# Designing a minibinder against a Bacteroidota HPt domain-containing protein

Our target is an HPt domain-containing protein from Bacteroidota, or possibly one domain of it: MSLIENTDLFIFDKRLDSKHLYSLYGNDYIWIQEIFRIAHENFAADLSAVREAWNKQDMDGLKRSVHKIKPTFGFIGLPDLQQTCKDLEMAIAAEAPLSAVHNQLQVLLTQCDECAEILEGELSRLIAYNKSAT

Our starting design is an 85-residue minibinder: SPYRPISAEEFDEALANLRRFADEIAEERDSDRELEFARLQVSRYPELFRGQPERRARAVRELASRLGAMFPDHADEFERAGRAV

Computed backbone of the complex, before any changes:
């Protein structure tokens, strides 16, 4: 219990790929906080654009909106979700059946709801950690 | 200070991370999101070399050169960042 409260160590939520995050940012938790802040600030609008494109059956817009949100997942340590976006983008470009696109999109949207929770929680924890590190 | 001086080994790993970050941006180019992350990298990456001015200056110039090539519409911005060191 006491090691979890140690401000010298920041342990990411286990749903995040901490090895991947280290490969990008090392131990620069100020940098990581700013990455998570940008992701968190833009996430709702990015996701809304995805939903709107699907609702309008605007497949070109859907491809573009999925393309736009995709790098966020890699930068915050969710490379599998980033790959889900990449696969969906490719399926749209290949004119896959609408039911297959819909199924992949529903998987993505479900994971995005969880991602929003993770972003809010980790950003709050990073802010507290970096403030206490002074 | 939230930053600690880095070792030679940490410098080499930071350079490898820079290369990985630049490669990832090049693959996903054309997103406003990637440009935001690139700008943040330019502002944060040099802080790993606080107290090591020659390493800092070299790292900033290398980063600015790579990002200017990846975002040619913003090359002047990144060239200015590289010269400001």
């Amino acid at each position: 219990m006491s090691l979890i409260e140690n401000t010298d160590l920041f342990i990411f939520d286990k749903r995040l790929d901490s090895k991947h995050l280290y490969s990008l940012y090392g131990n620069d938790y100020i940098w990581i906080q700013e990455i998570f802040r940008i992701a968190h600030e833009n996430f709702a609008a990015d996701l809304s654009a995805v939903r709107e494109a699907w609702n309008k059956q605007d497949m070109d817009g859907l491809k573009r909106s999925v393309h736009k949100i995709k790098p966020t997942f890699g930068f915050i340590g969710l490379p599998d979700l980033q790959q889900t976006c990449k696969d969906l983008e490719m399926a749209i470009a290949a004119e896959a059946p609408l039911s297959a696109v819909h199924n992949q999109l529903q998987v993505l949207l479900t994971q995005c709801d969880e991602c929003a929770e993770i972003l809010e929680g980790e950003l709050s924890r990073l802010i507290a950690y970096n403030k206490s590190a002074t | 200070s939230p930053y600690r001086p880095i070792s030679a080994e940490e410098f080499d790993e930071a350079l490898a991370n820079l290369r990985r970050f630049a490669d990832e941006i090049a693959e996903e180019r054309d997103s406003d999101r990637e440009l935001e992350f690139a700008r943040l990298q330019v502002s944060r990456y040099p802080e790993l070399f606080r107290g090591q001015p020659e390493r800092r200056a070299r790292a900033v110039r290398e980063l600015a050169s790579r990002l200017g090539a990846m975002f040619p519409d913003h090359a002047d911005e990144f060239e200015r960042a590289g010269r400001a060191v």

Let's look at the site, which is mostly helical. The target offers nonpolar surface at W31, I35, I38, P71 and F75, acids such as D28 and D46, and positive charges at K68 and K70.

Nothing here comes from an experiment: both the structures and the effects on binding are computed. We compare each mutant with the best design so far, which we call the reference. For now that is the starting design, which cannot be placed reliably on the target.

## 1. R20D/R33H

R20D/R33H is predicted to weaken binding. It takes an arginine from each of the binder's first two helices, making the surface more negative. Neither design has a dependable pose, so contacts cannot tell us why it does worse.

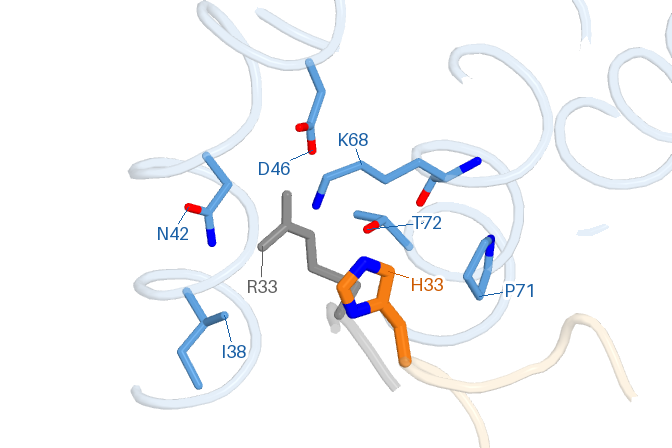
R33H, with the old side chain in gray, the new one in orange and target residues, including N42, D46 and K68, in blue. Dashes in these pictures mark polar contacts in a single prediction; the description keeps to bonds found in a majority of the models.

## 2. P2F/F21I/F37K/L40Y

With P2F/F21I/F37K/L40Y, predicted binding also weakens. The binder's helices lose two phenylalanines, one to a charged lysine, while aromatic rings appear at positions 2 and 40. Again we have no trustworthy pose to interpret, and we keep the starting design.

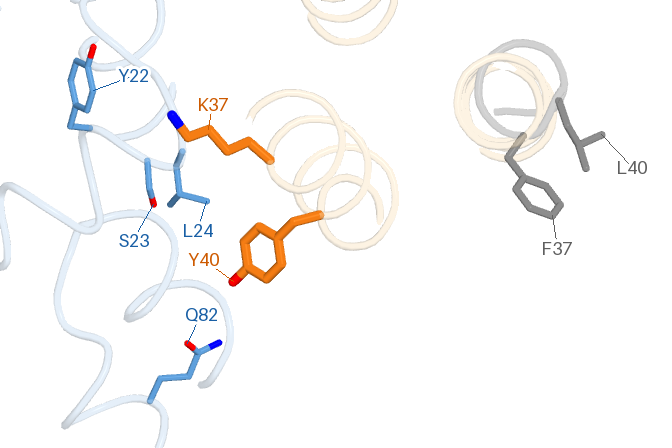
L40Y and F37K with target Y22, S23, L24 and Q82, the old binder overlaid on the new pose.

## 3. N17H/E27L

N17H/E27L is predicted to strengthen binding greatly, and a defined pose emerges. In helix 1, binder H17 hydrogen-bonds to the backbone of target Y22 and S23 and rests against them, along with Y25 and G26. Histidine plausibly suits this spot because it combines a flat ring with hydrogen-bonding nitrogens. Binder L27 makes no lasting contact, though we cannot separate the two mutations' effects. This mutant becomes our reference.

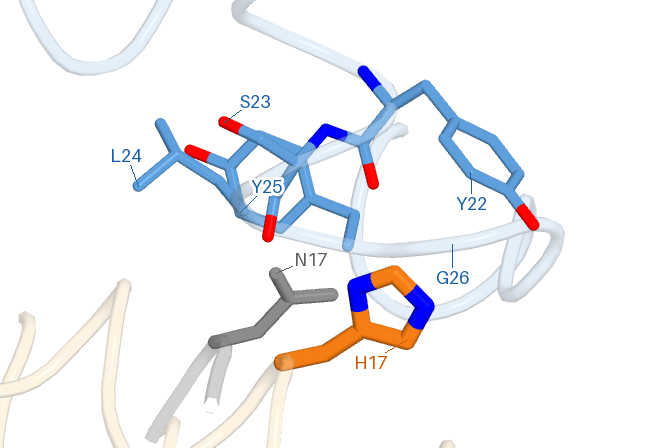
N17H beside the target stretch from Y22 to G26.

## 4. H17L/E28N/E34D/R44A

For H17L/E28N/E34D/R44A, the prediction is much weaker binding, and the pose becomes uncertain. Consider what is removed. Leucine cannot supply the histidine's hydrogen bonds, and neutral replacements rule out the salt bridges from binder E28 to target K70 and from binder R44 to target D28. Any of these losses could contribute.

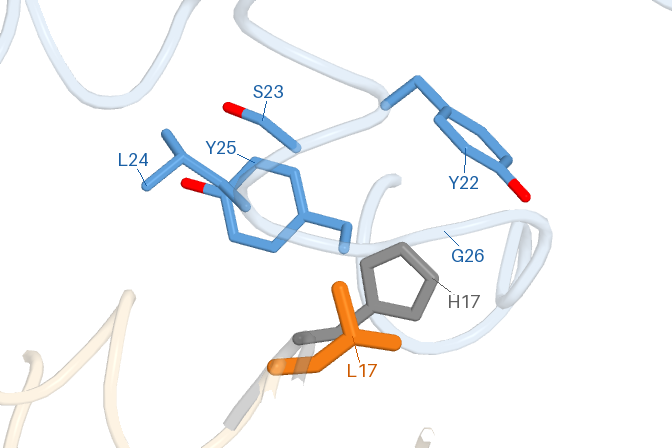
H17L with target Y22, S23, Y25 and G26.

## 5. E28D/Q41G

E28D/Q41G leaves predicted binding about the same. The shorter acid in the binder's loop still pairs with target K70, while glycine at 41 gives up most of the contact with target W31. Elsewhere, binder E36 gains a hydrogen bond to target N42, and binder F37 reaches target T72. Gains and losses may cancel, and the reference stays.

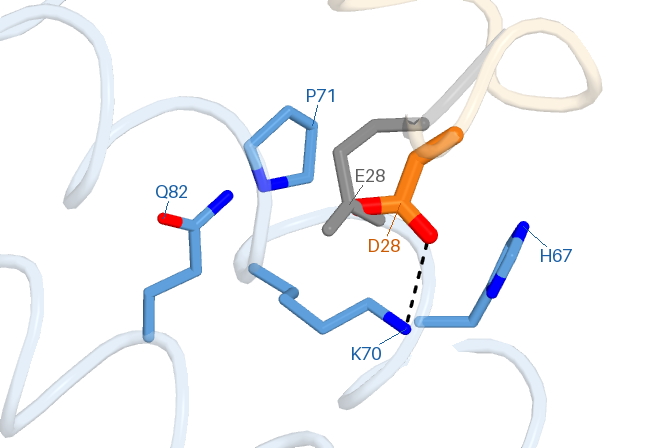
E28D among target H67, K70, P71 and Q82.

## 6. E34R/E36Y

E34R/E36Y is predicted to weaken binding sharply. Binder position 34 loses its contact with target P71, and binder Y36 leaves target I38 to hydrogen-bond with the target's E34 and R37. The pose shifts, separating binder I25 from target F75 and breaking the salt bridge to target K70. The new hydrogen bonds apparently do not compensate.

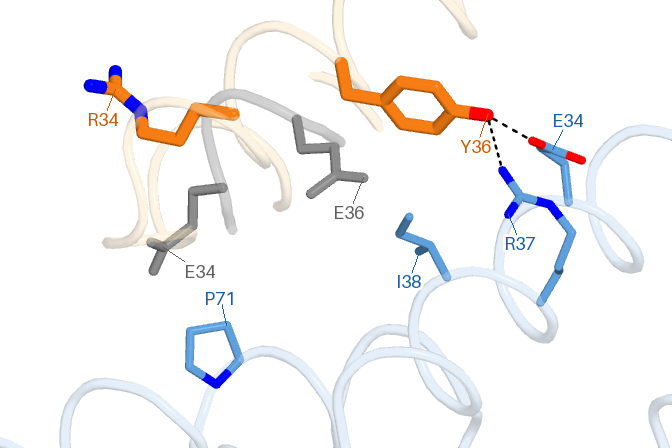
Binder mutations E36Y and E34R with target E34, R37, I38 and P71.

## 7. L18T/F37M

Under L18T/F37M, modelled binding falls a long way. The small, polar threonine at 18 loses leucine's contact with target W31. In helix 2, methionine at 37 still meets target I38 and F75 but no longer I35. Both mutations thin the nonpolar packing, a likely reason for the drop.

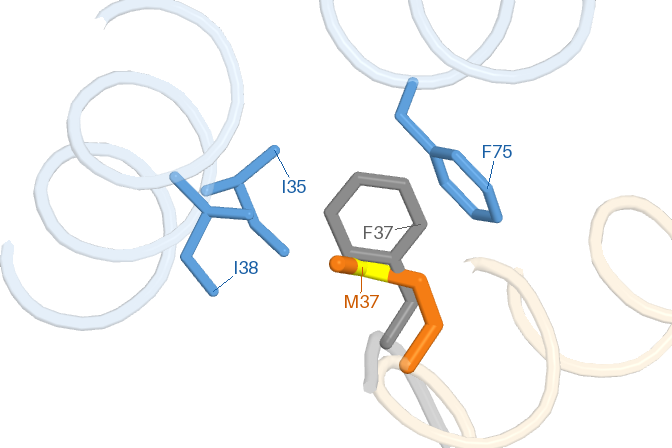
F37M facing target I35, I38 and F75.

## 8. I25Y/L40H

I25Y/L40H is expected to weaken binding substantially, and no reliable pose remains. In the reference, binder I25 lies against target F75, and binder L40 against target E34, I35 and I38. More polar rings may fit these largely greasy spots poorly, though we cannot say which mutation matters more.

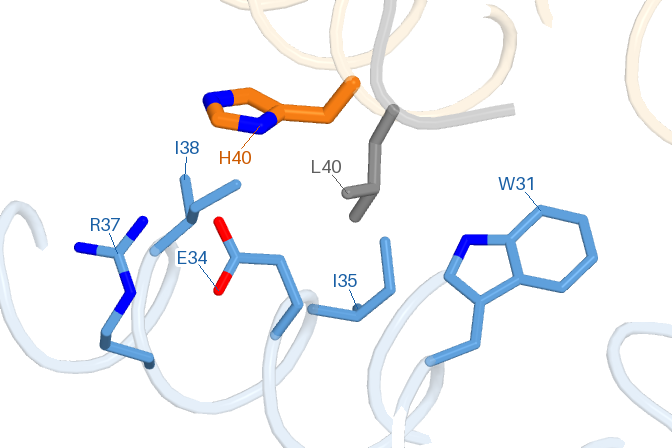
L40H with target W31, E34, I35, R37 and I38.

## 9. D30S/L40N

D30S/L40N brings a large loss in predicted binding. The binder sits differently, with S30 only grazing target H67 and N40 only grazing target I38. Once more a polar residue replaces the leucine, which suggests that position 40 prefers a hydrophobic side chain, although neither mutant changes it alone.

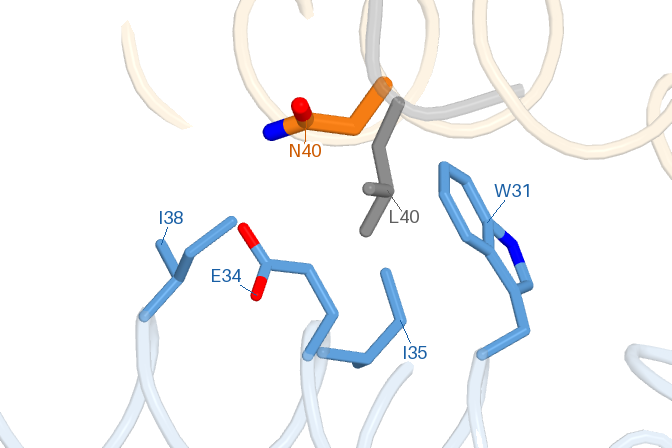
L40N with target W31, E34, I35 and I38.

## 10. L18M/L27K/E28D/E34I

L18M/L27K/E28D/E34I is predicted to strengthen binding. Binder I34 keeps the glutamate's contact with target P71 and adds F75, matching a nonpolar side chain to nonpolar surface. Binder D28 holds the salt bridge to target K70 and, like binder E24, gains a hydrogen bond to target Q82. Binder M18 stays on target W31, while binder K27 hardly reaches the target.

The isoleucine is an attractive explanation, but nothing isolates it. We carry all four mutations into the new reference.

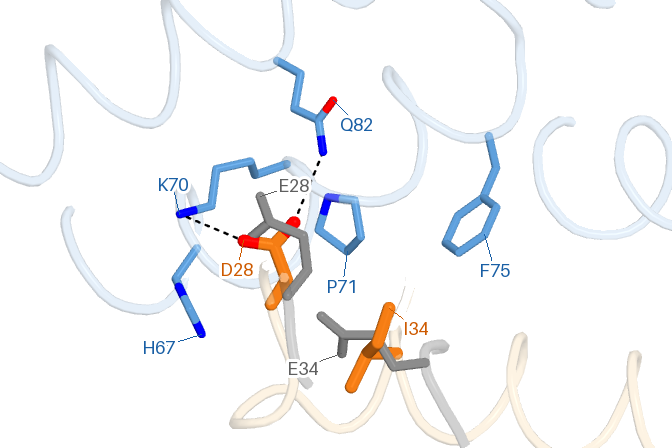
E28D and E34I with target K70, P71, F75 and Q82.

## 11. R33Y/E36L

With R33Y/E36L, computed binding is far weaker. Binder R33 forms a salt bridge with target D46, despite lying near the positive target K68; tyrosine offers D46 only a hydrogen bond. Leucine at 36 still touches target I38 but cannot hydrogen-bond to target N42. Packing also recedes elsewhere, so the cost may extend beyond these polar contacts.

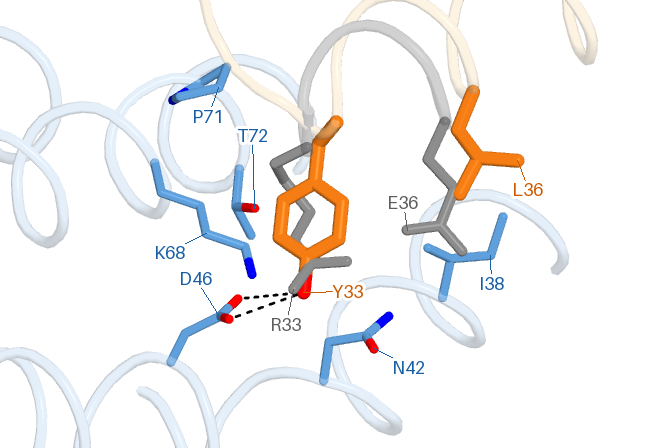
R33Y and E36L with target I38, N42, D46 and K68.

## 12. M18Y/I25M/R33L/F37H

M18Y/I25M/R33L/F37H is predicted to weaken binding markedly. The new residues at binder positions 18 and 25 keep their target partners, W31 and F75. But leucine at 33 forfeits the salt bridge to target D46, and histidine at 37 puts a polar ring among target I35, I38 and F75. Those two are the likelier causes.

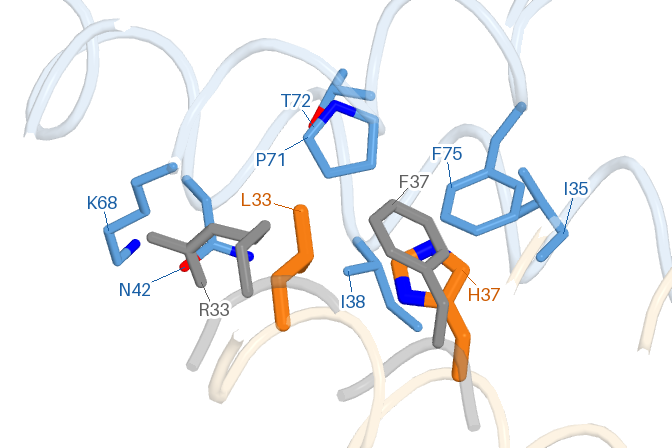
R33L and F37H with target I35, I38, T72 and F75.

## 13. H17I/F21L/D28E/D30G

For H17I/F21L/D28E/D30G, predicted binding drops steeply. Isoleucine at 17 loses the hydrogen bonds to the target backbone. Binder F21 spans target Y25, W31, I35 and F75, whereas the smaller leucine meets only target L24. In the binder's loop, E28 keeps the bridge to target K70 but loses target Q82, and G30 makes no consistent contact. Several losses probably add up.

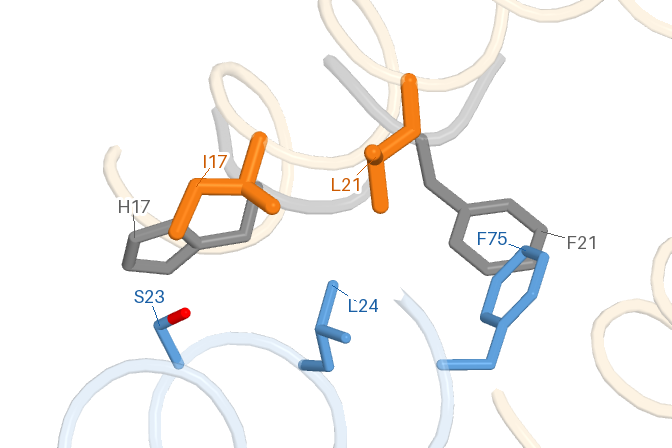
H17I and F21L with target S23, L24 and F75, the old binder overlaid on the new pose.

## 14. K27Q/R33A

K27Q/R33A is predicted to weaken binding greatly. Binder position 27 only brushes the target, before and after. Alanine at 33 still touches target K68, but loses target N42 and the salt bridge to D46. With so little changing at 27, this is our clearest suggestion that the arginine matters.

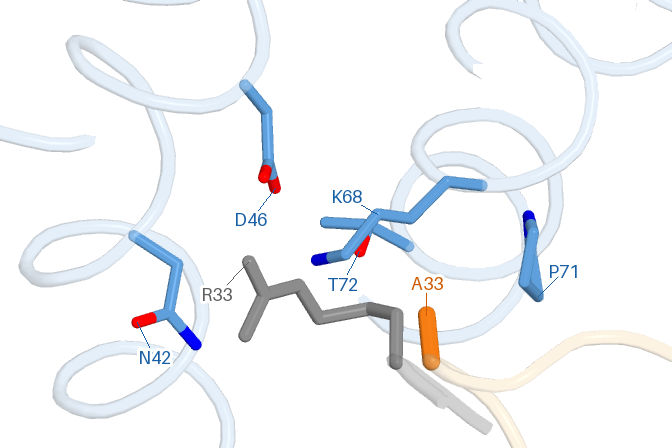
R33A with target N42, D46, K68, P71 and T72.

## 15. S43A/P46A

S43A/P46A strengthens predicted binding. Neither binder position holds a contact with the target, before or after. Elsewhere, binder H17 gains a hydrogen bond to the backbone of target G26, while some packing disappears, including binder M18 against target W31.

The contacts do not really explain the gain. Alanine favors helices more than serine or proline does, so helix 2 may be steadier, but that is an inference. This mutant is now the reference.

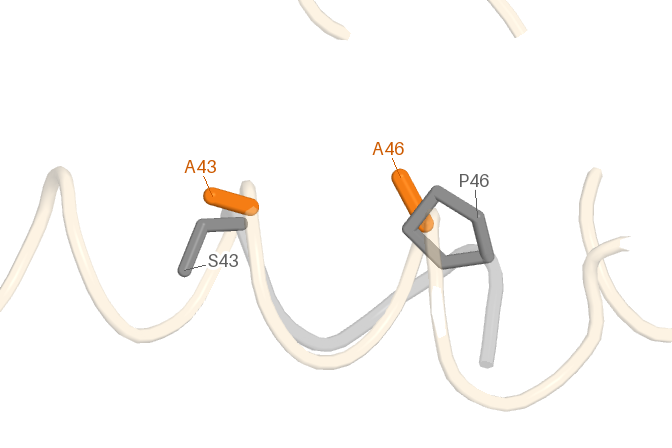
S43A and P46A, with no target residue near enough to be drawn.

## 16. Y3W/F21W/R33L/E36V

Y3W/F21W/R33L/E36V is expected to weaken binding severely. Binder position 3 stays off the interface. Tryptophan at 21 keeps most of phenylalanine's partners, trading target I35 for L24, while nearby binder H17 loses target Y25 and its hydrogen bond to G26. The links from binder positions 33 and 36 to target D46 and N42 also vanish, so we cannot simply blame the bigger ring.

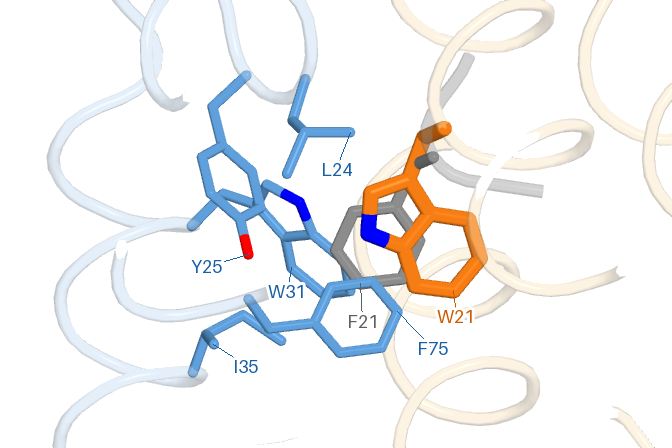
F21W among target L24, Y25, W31, I35 and F75.

## 17. D30Q/R33E/F37V/R44V

D30Q/R33E/F37V/R44V gives much weaker predicted binding and no dependable pose. It removes the arginines that pair with target D46 and D28, and shrinks the side chain that covers target I35, T72 and F75. In the reference pose, glutamate at 33 would also face the target's D46, where we would expect repulsion.

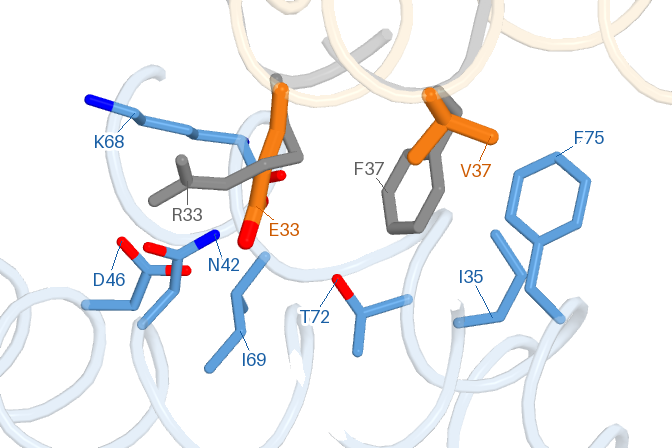
R33E and F37V with target I35, D46, K68 and F75, the mutant overlaid on the reference pose.

## 18. H17M/D30L/S31Q/R33L

With H17M/D30L/S31Q/R33L, modelled binding weakens heavily, and the binder's placement is again unclear. Nonpolar side chains replace those that bond to the target backbone around Y22, to target H67 and to target D46. Extra hydrophobicity seems a poor substitute for these polar interactions.

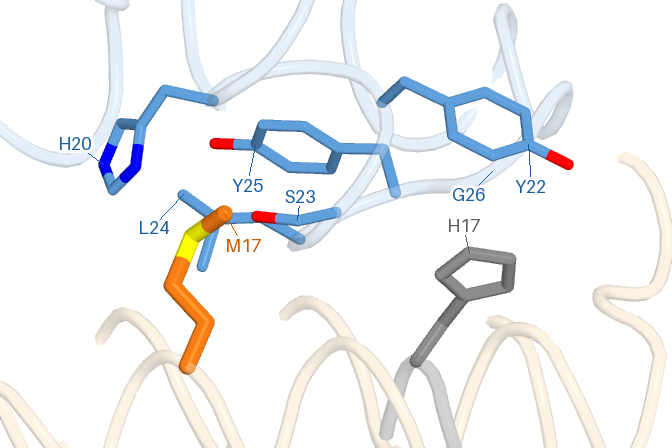
H17M with target H20 and Y22 through G26, the mutant overlaid on the reference pose.

## 19. E24V/D28E

E24V/D28E is predicted to weaken binding by a wide margin. Binder E24 lies against target L24 and F75 and hydrogen-bonds to Q82; valine keeps none of this. Binder position 28 also lets go of target K70 and P71. Remember that glutamate at 28 makes that salt bridge in earlier designs, so its length alone is unlikely to explain the loss.

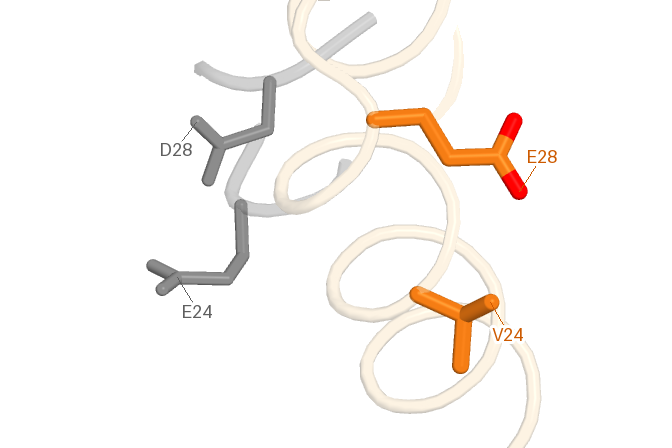
E24V and D28E, the old binder overlaid on the new pose, with no target residue near enough to be drawn.

## What this target wants from a binder

Our best design is mutant 15, which carries N17H/L18M/E27K/E28D/E34I/S43A/P46A. It has a confidently modelled interface and is predicted to bind far more strongly than the start.

Here is its sequence: SPYRPISAEEFDEALAHMRRFADEIAKDRDSDRILEFARLQVARYAELFRGQPERRARAVRELASRLGAMFPDHADEFERAGRAV

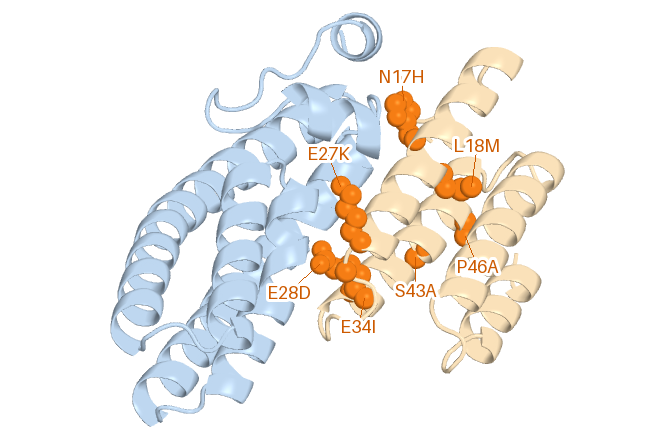
The final complex, with the target in pale blue, the binder in pale orange and side chains that differ from the start as orange spheres.

So what do the predictions favor? Since mutations always come in groups, our answers for single positions are inferences.

First, they favor a nonpolar center: phenylalanines at binder positions 21 and 37, with aliphatic side chains at 25, 34 and 40, together covering target W31, I35, I38, P71 and F75.

Second, they favor specific polar partners around it. Histidine at binder position 17 bonds to the target backbone at Y22, S23 and G26. Arginines at 33 and 44 pair with target D46 and D28, and an acid at 28 pairs with target K70. Binder E24, D30 and E36 hydrogen-bond to target Q82, H67 and N42, respectively. Away from the interface, alanines at 43 and 46 are favored as a pair.

Finally, the predictions argue against putting polar or smaller residues in the nonpolar center, removing or reversing the charge of binder R33, and trading binder H17 or its fellow polar anchors for purely hydrophobic side chains.